The chemical problem at this site is how to hold a surface that mixes exposed strand backbone, many acidic side chains and a small hydrophobic patch. Polar groups give up water when covered and need new partners, while the nonpolar ones call for a close fit.

The target is a CooT family nickel-binding protein from Alphaproteobacteria: MCLGKIVLTGAGTDRQEIGDVVDIRMDDNGVSVSTLFGEEHRFEDVAIEHIAMRSGVTVSLVARVAA

The starting binder is a 121-residue nanobody: QVQLQESGGGLVQAGGSLRLSCAASGRLPLLAKMGWYRQAPGKERELVATIRISGRTKYADSVRGRFTIARDNAKNTVYLQMNSLNPEDTAVYYCNARSGIEVGGKAYSYWGQGTQVTVSS

Every structure and binding effect described here is computed, not measured. Numbering runs sequentially along each chain rather than by an antibody scheme.

In the starting model, the binder's CDR3 pairs backbone to backbone with target Glu40, Arg42 and Glu44. In CDR1, Leu31 rests on a patch formed by target Leu8, Phe43, Val46 and Ala63, while CDR2 lies near target Asp45 and Val65. Each step is compared with the reference, meaning the best design so far.

## Step 1: position 53

If asparagine is introduced in place of Ile53, binding is predicted to weaken. This CDR2 isoleucine lies against target Val65, and the variant cannot be placed reliably on the target. Losing a nonpolar contact is a plausible cause. The starting design remains the reference.

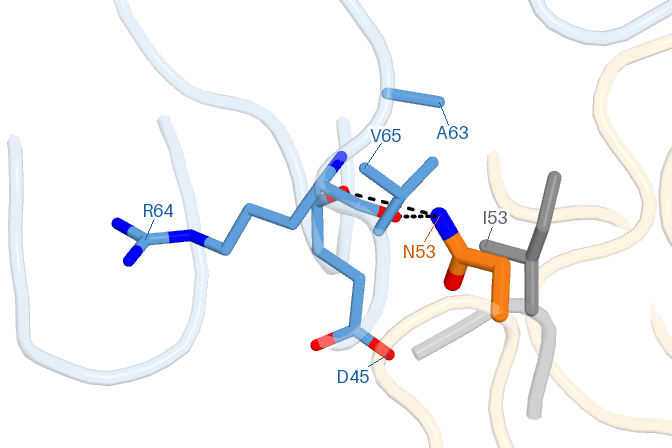
Asparagine in place of Ile53, with the old side chain gray, the new one orange, and target Asp45, Ala63, Arg64 and Val65 blue. Only one of the repeated predictions is pictured each time, with dashes for its possible hydrogen bonds; the text counts only contacts that most of the models share.

## Step 2: position 102

In silico, tyrosine in place of Glu102 should raise affinity. The CDR3 backbone keeps its hydrogen bond to target Arg42, and the ring now lies against target Arg42 and Glu44. The added packing probably helps, as may removing a negative charge near an acidic strand. The edit is carried forward.

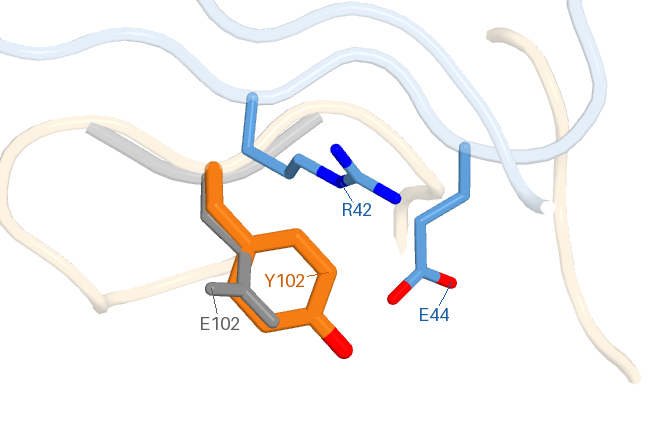
Tyrosine in place of Glu102, beside target Arg42 and Glu44.

## Step 3: position 100

Asparagine in place of Gly100 is predicted to make the binder less potent than the reference. This CDR3 glycine pairs with the backbone of target Glu44, whereas the variant has no dependable binding geometry. There may be little room for a side chain here, and glycine stays.

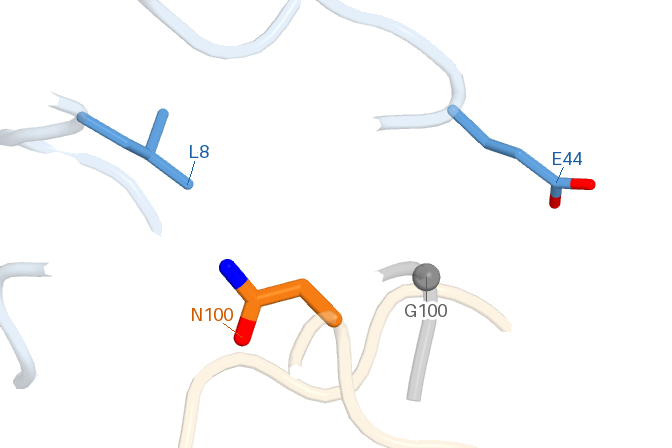
Asparagine in place of Gly100, overlaid on the earlier pose near target Leu8 and Glu44.

## Step 4: position 27

With aspartate in place of Arg27, binding is expected to weaken. The CDR1 arginine forms a salt bridge with target Asp14, so reversing its charge would presumably turn attraction into repulsion. The variant's placement is too uncertain to confirm that. Arginine is retained.

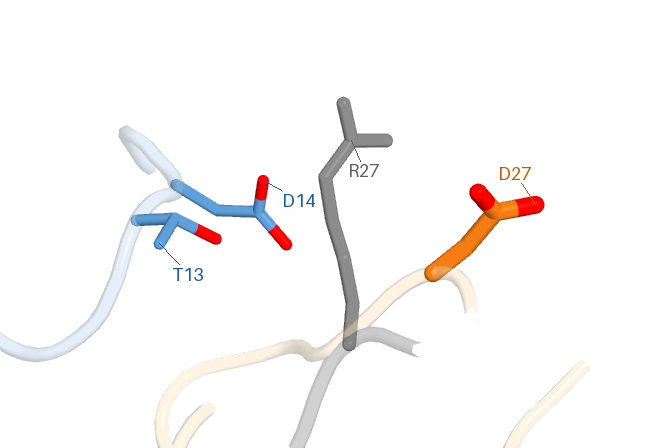
Aspartate in place of Arg27, overlaid on the earlier pose near target Thr13 and Asp14.

## Step 5: position 104

Asparagine in place of Gly104 should raise the computed affinity. The backbone pairing with target Glu40 persists, and the new side chain also hydrogen bonds to that residue's backbone. This likely secures that end of the CDR3 pairing, and the edit joins the reference.

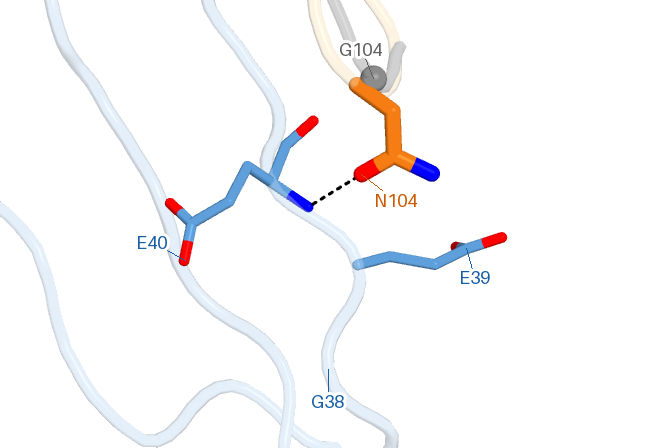
Asparagine in place of Gly104, with target Gly38, Glu39 and Glu40.

## Step 6: position 31

Asparagine in place of Leu31 may leave the binder less potent, according to the prediction. Leucine covers target Leu8, Phe43, Val46 and Ala63. Asparagine trades that for a hydrogen bond to the backbone of target Glu44, and binder Leu30 loses contact with target Asp14. The bond apparently cannot pay for uncovering the patch, so the edit is dropped.

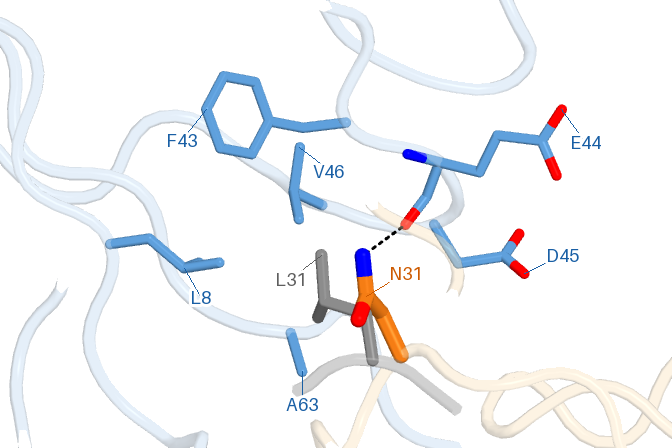
Asparagine in place of Leu31, among target Leu8, Phe43, Glu44, Val46 and Ala63.

## Step 7: position 30

If tyrosine goes in place of Leu30, predicted binding improves. Leucine touches target Leu8 and Asp14. Tyrosine reaches target Leu8, Val46 and Ala63 and hydrogen bonds to the backbone of Glu44 and Asp45, so a ring with a polar tip seems well suited to a nonpolar patch bordered by backbone.

The CDR1 backbone also gains hydrogen bonds to target Thr13 and Asp14, while binder Leu31 leaves target Leu8, Phe43 and Val46. In effect, position 30 takes over much of the patch. This becomes the reference.

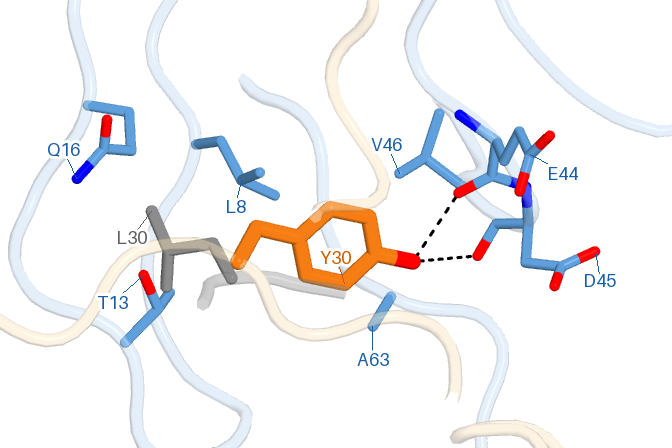
Tyrosine in place of Leu30, with target Leu8, Thr13, Glu44, Asp45, Val46 and Ala63.

## Step 8: position 54

In silico, proline in place of Ser54 should leave affinity about the same. Proline has no backbone NH, and the CDR2 backbone bond to target Ala66 gives way to packing against Asp45. Binder Ile53 also loses contact with target Ala11 and Ala63. The gains and losses may offset each other, and serine stays.

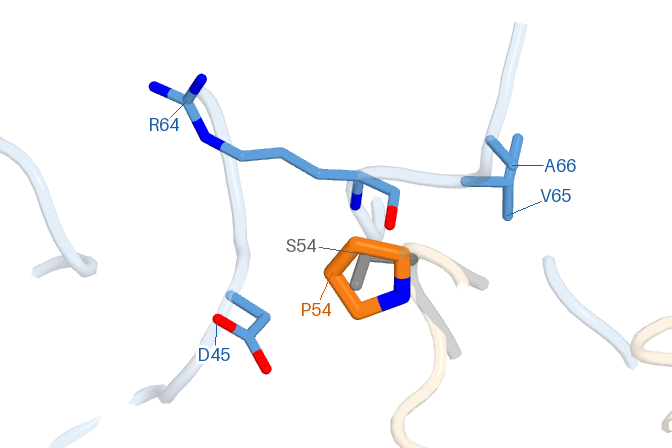
Proline in place of Ser54, near target Asp45, Arg64, Val65 and Ala66.

## Step 9: position 98

Asparagine in place of Arg98 is predicted to render the binder far less potent. In the reference, this CDR3 arginine forms a salt bridge with target Glu44, but the shorter, neutral asparagine finds no lasting partner. Target Gln16 also exchanges its contact with binder Ile101 for one with Tyr30. The lost charge pair is the likeliest cause, and arginine is kept.

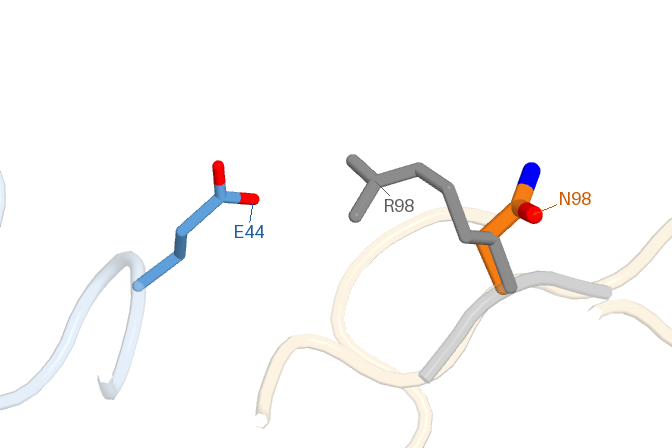
Asparagine in place of Arg98, with target Glu44.

## Step 10: position 32

If glutamine is put in place of Ala32, modelled binding stays about the same. Alanine only grazes target Glu44, while glutamine lies against Glu44 and Asp45 and hydrogen bonds to the latter. However, the backbone of binder residues 28 to 30 loses its bonds to target Thr13, which may cancel the benefit. The reference is unchanged.

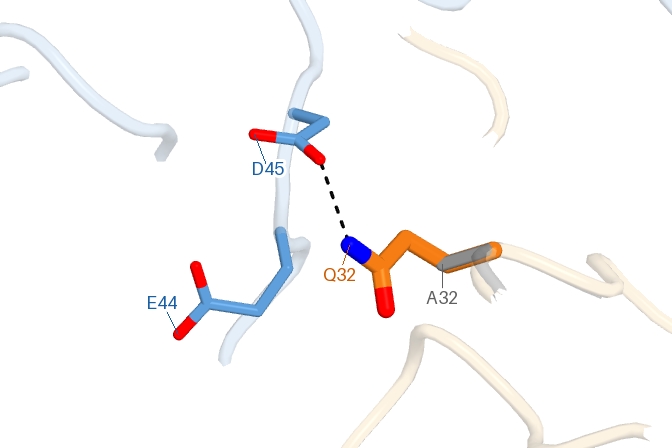
Glutamine in place of Ala32, beside target Glu44 and Asp45.

## Step 11: position 30

Lysine in place of Tyr30 should sharply lower the computed affinity. Tyrosine both covers target Leu8, Val46 and Ala63 and bonds to the nearby backbone, while the lysine variant yields no trustworthy complex. A flexible, charged side chain is probably a poor substitute on that nonpolar surface. Tyrosine stays.

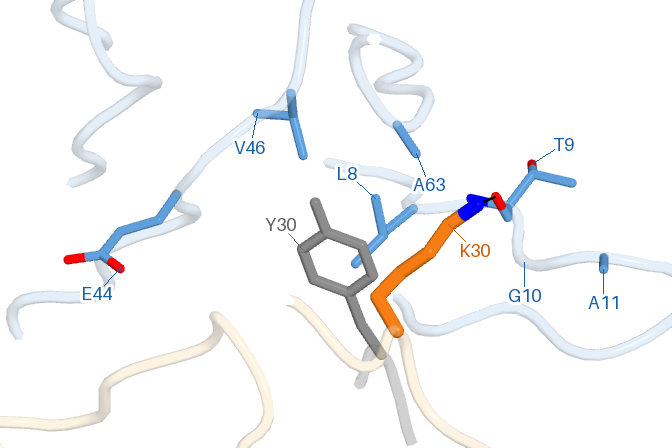
Lysine in place of Tyr30, with target Leu8, Ala11, Glu44, Val46 and Ala63.

## Step 12: positions 33, 53 and 104

Arginine in place of Lys33, asparagine in place of Ile53 and arginine in place of Asn104 together are predicted to make the binder less potent. Position 33 has no stable target contact either way. Position 53 swaps packing against target Ala11 and Ala63 for a hydrogen bond to the Arg64 backbone. Arg104 keeps the backbone pairing with target Glu40, loses the side-chain bond to it, and gains a salt bridge with Glu39.

Asparagine at 53 is a suspect, given step 1, but this variant cannot separate the edits. None is kept.

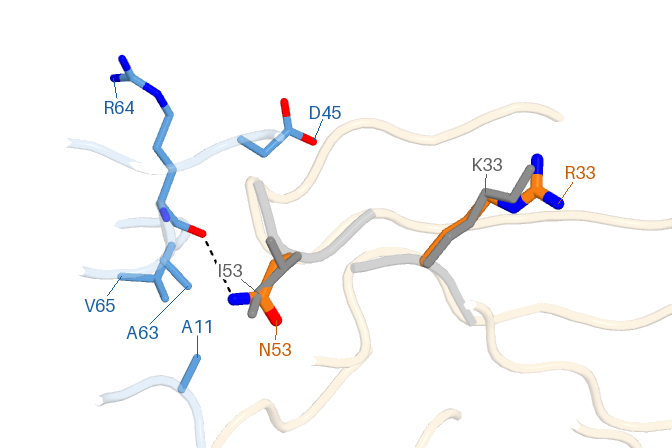
Asparagine in place of Ile53 and arginine in place of Lys33, with target Ala11, Asp45, Ala63, Arg64 and Val65.

## Step 13: position 31

If asparagine is introduced in place of Leu31 in the current reference, binding is predicted to improve. Leucine by now has no persistent target contact, whereas asparagine hydrogen bonds to the backbone of target Glu44 and Asp45. Binder Tyr30 gains contacts with target Ala11 and Ala63, and binder Arg52 with Asp45, although CDR1 gives up backbone bonds to target Thr13 and Asp14.

Why the reversal from step 6? Leucine was then covering the patch. With Tyr30 doing that job, position 31 seems free to turn polar at little cost. The edit is carried forward.

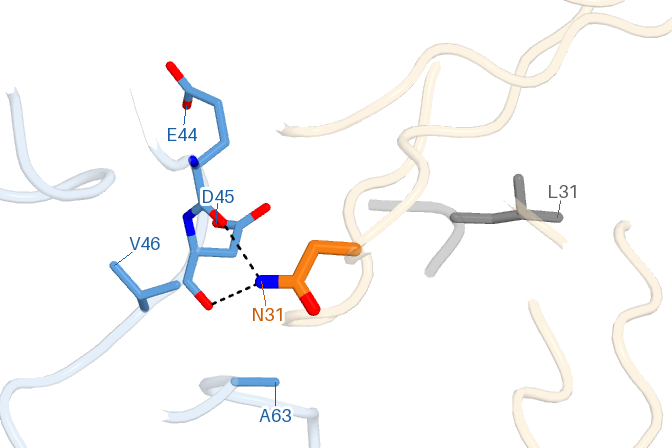
Asparagine in place of Leu31, with the old binder overlaid on the new pose near target Glu44, Asp45, Val46 and Ala63.

## Step 14: position 100

In silico, leucine in place of Gly100 should lower affinity greatly. The backbone bond to target Glu44 survives, but other loops are affected. Binder Tyr30 shifts from target Ala11 toward Thr9 and Gly10, and in CDR2, Ile53 loses target Asp45 and Arg56 loses target Asn29. Since both a polar and a nonpolar replacement fare poorly, glycine's size or backbone freedom is probably what matters. It stays.

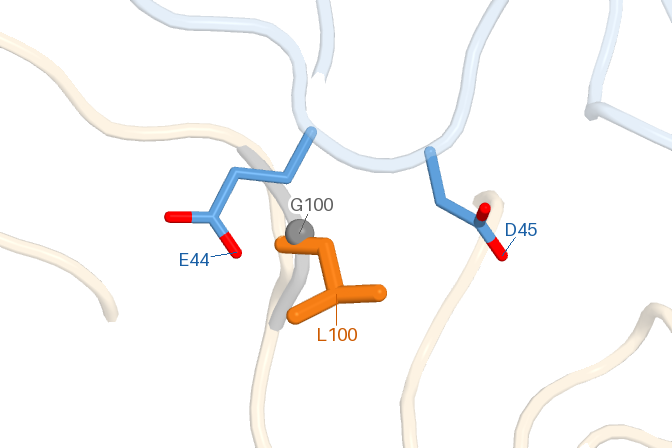
Leucine in place of Gly100, beside target Glu44 and Asp45.

## Step 15: position 30

Arginine in place of Tyr30 is expected to render the binder much less potent. Arginine settles against target Ala11 and Gly12, giving up tyrosine's contacts with Leu8, Val46 and Ala63. Binder Asn31 also loses its bond to target Asp45. As with lysine, a charged side chain appears unable to serve the patch, and the edit is discarded.

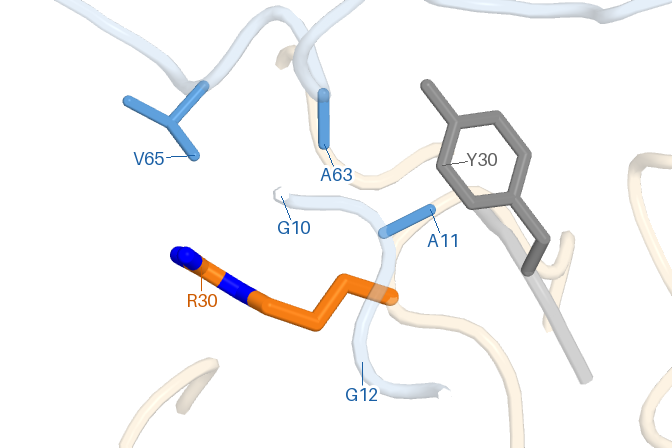
Arginine in place of Tyr30, with the old binder overlaid on the new pose near target Gly10, Ala11, Gly12 and Ala63.

## Step 16: position 102

With arginine in place of Tyr102, predicted binding weakens severely. Tyrosine lies across target Arg42 and Glu44, and no reliable arrangement emerges for the variant. Repulsion from Arg42 is possible, but glutamate also does worse than tyrosine here, which suggests that the ring's packing is valuable. Tyrosine is retained.

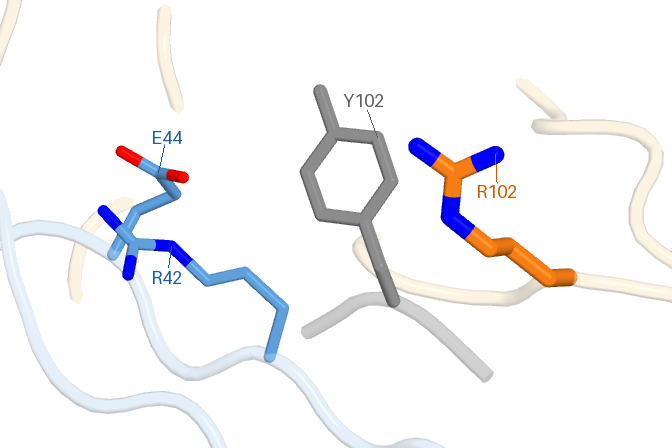
Arginine in place of Tyr102, overlaid on the earlier pose beside target Arg42 and Glu44.

## Step 17: positions 53, 103 and 104

In silico, tryptophan in place of Ile53, isoleucine in place of Val103 and leucine in place of Asn104 should together raise affinity. Trp53 keeps contact with target Asp45 and replaces contacts to Val65 and Ala66 with hydrogen bonds to Asp45 and the Arg64 backbone. Ile103 touches target His41, as valine does. Leu104 loses asparagine's side-chain bond but keeps the pairing with target Glu40, lies against Glu39 and His41, and bonds to His41 through its backbone.

Binder Arg52 gains a bond to the backbone of target Asn29, though it also nears the like-charged Arg42. Broader packing may explain the gain, but no single edit can take the credit. All three are kept.

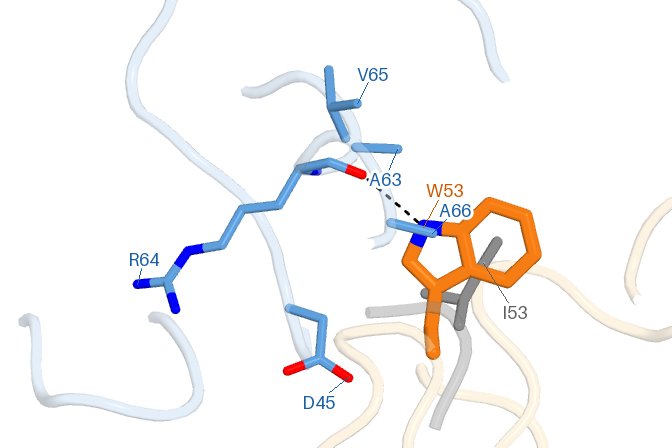
Tryptophan in place of Ile53, with target Asp45, Ala63, Arg64, Val65 and Ala66.

## The resulting design

The step 17 design is the best overall, with a confidently modelled interface and far better predicted binding than the start. It carries Tyr30, Asn31, Trp53, Tyr102, Ile103 and Leu104.

Its sequence is: QVQLQESGGGLVQAGGSLRLSCAASGRLPYNAKMGWYRQAPGKERELVATIRWSGRTKYADSVRGRFTIARDNAKNTVYLQMNSLNPEDTAVYYCNARSGIYILGKAYSYWGQGTQVTVSS

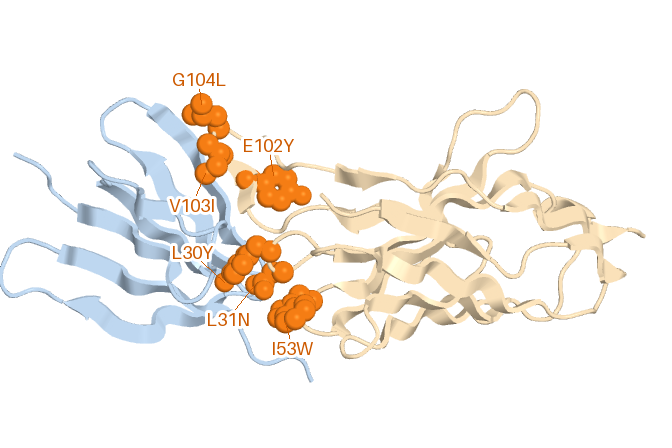
The whole final complex, with the target pale blue, the binder pale orange, and side chains that differ from the start as orange spheres.

The predictions favor a CDR3 that pairs with the target backbone from Glu40 to Glu44, with glycine at binder position 100 and tyrosine at 102. In CDR1 they favor tyrosine at 30 to cover target Leu8, Val46 and Ala63 and, once that patch is covered, asparagine at 31 to bond to the adjacent backbone. Binder Arg27 and Arg98 are worth keeping, probably for their attraction to target Asp14 and Glu44, although the Arg98 bridge is not evident in the final model. Tryptophan at 53 and aliphatic side chains at 103 and 104 are supported only as a set.

The predictions argue against adding bulk at 100, placing charged side chains at 30 or 102, using asparagine at 53, and uncovering the hydrophobic patch to gain a hydrogen bond. Acidic as this target is, positive charge appears useful only at particular positions, and is a poor exchange for a well-packed ring.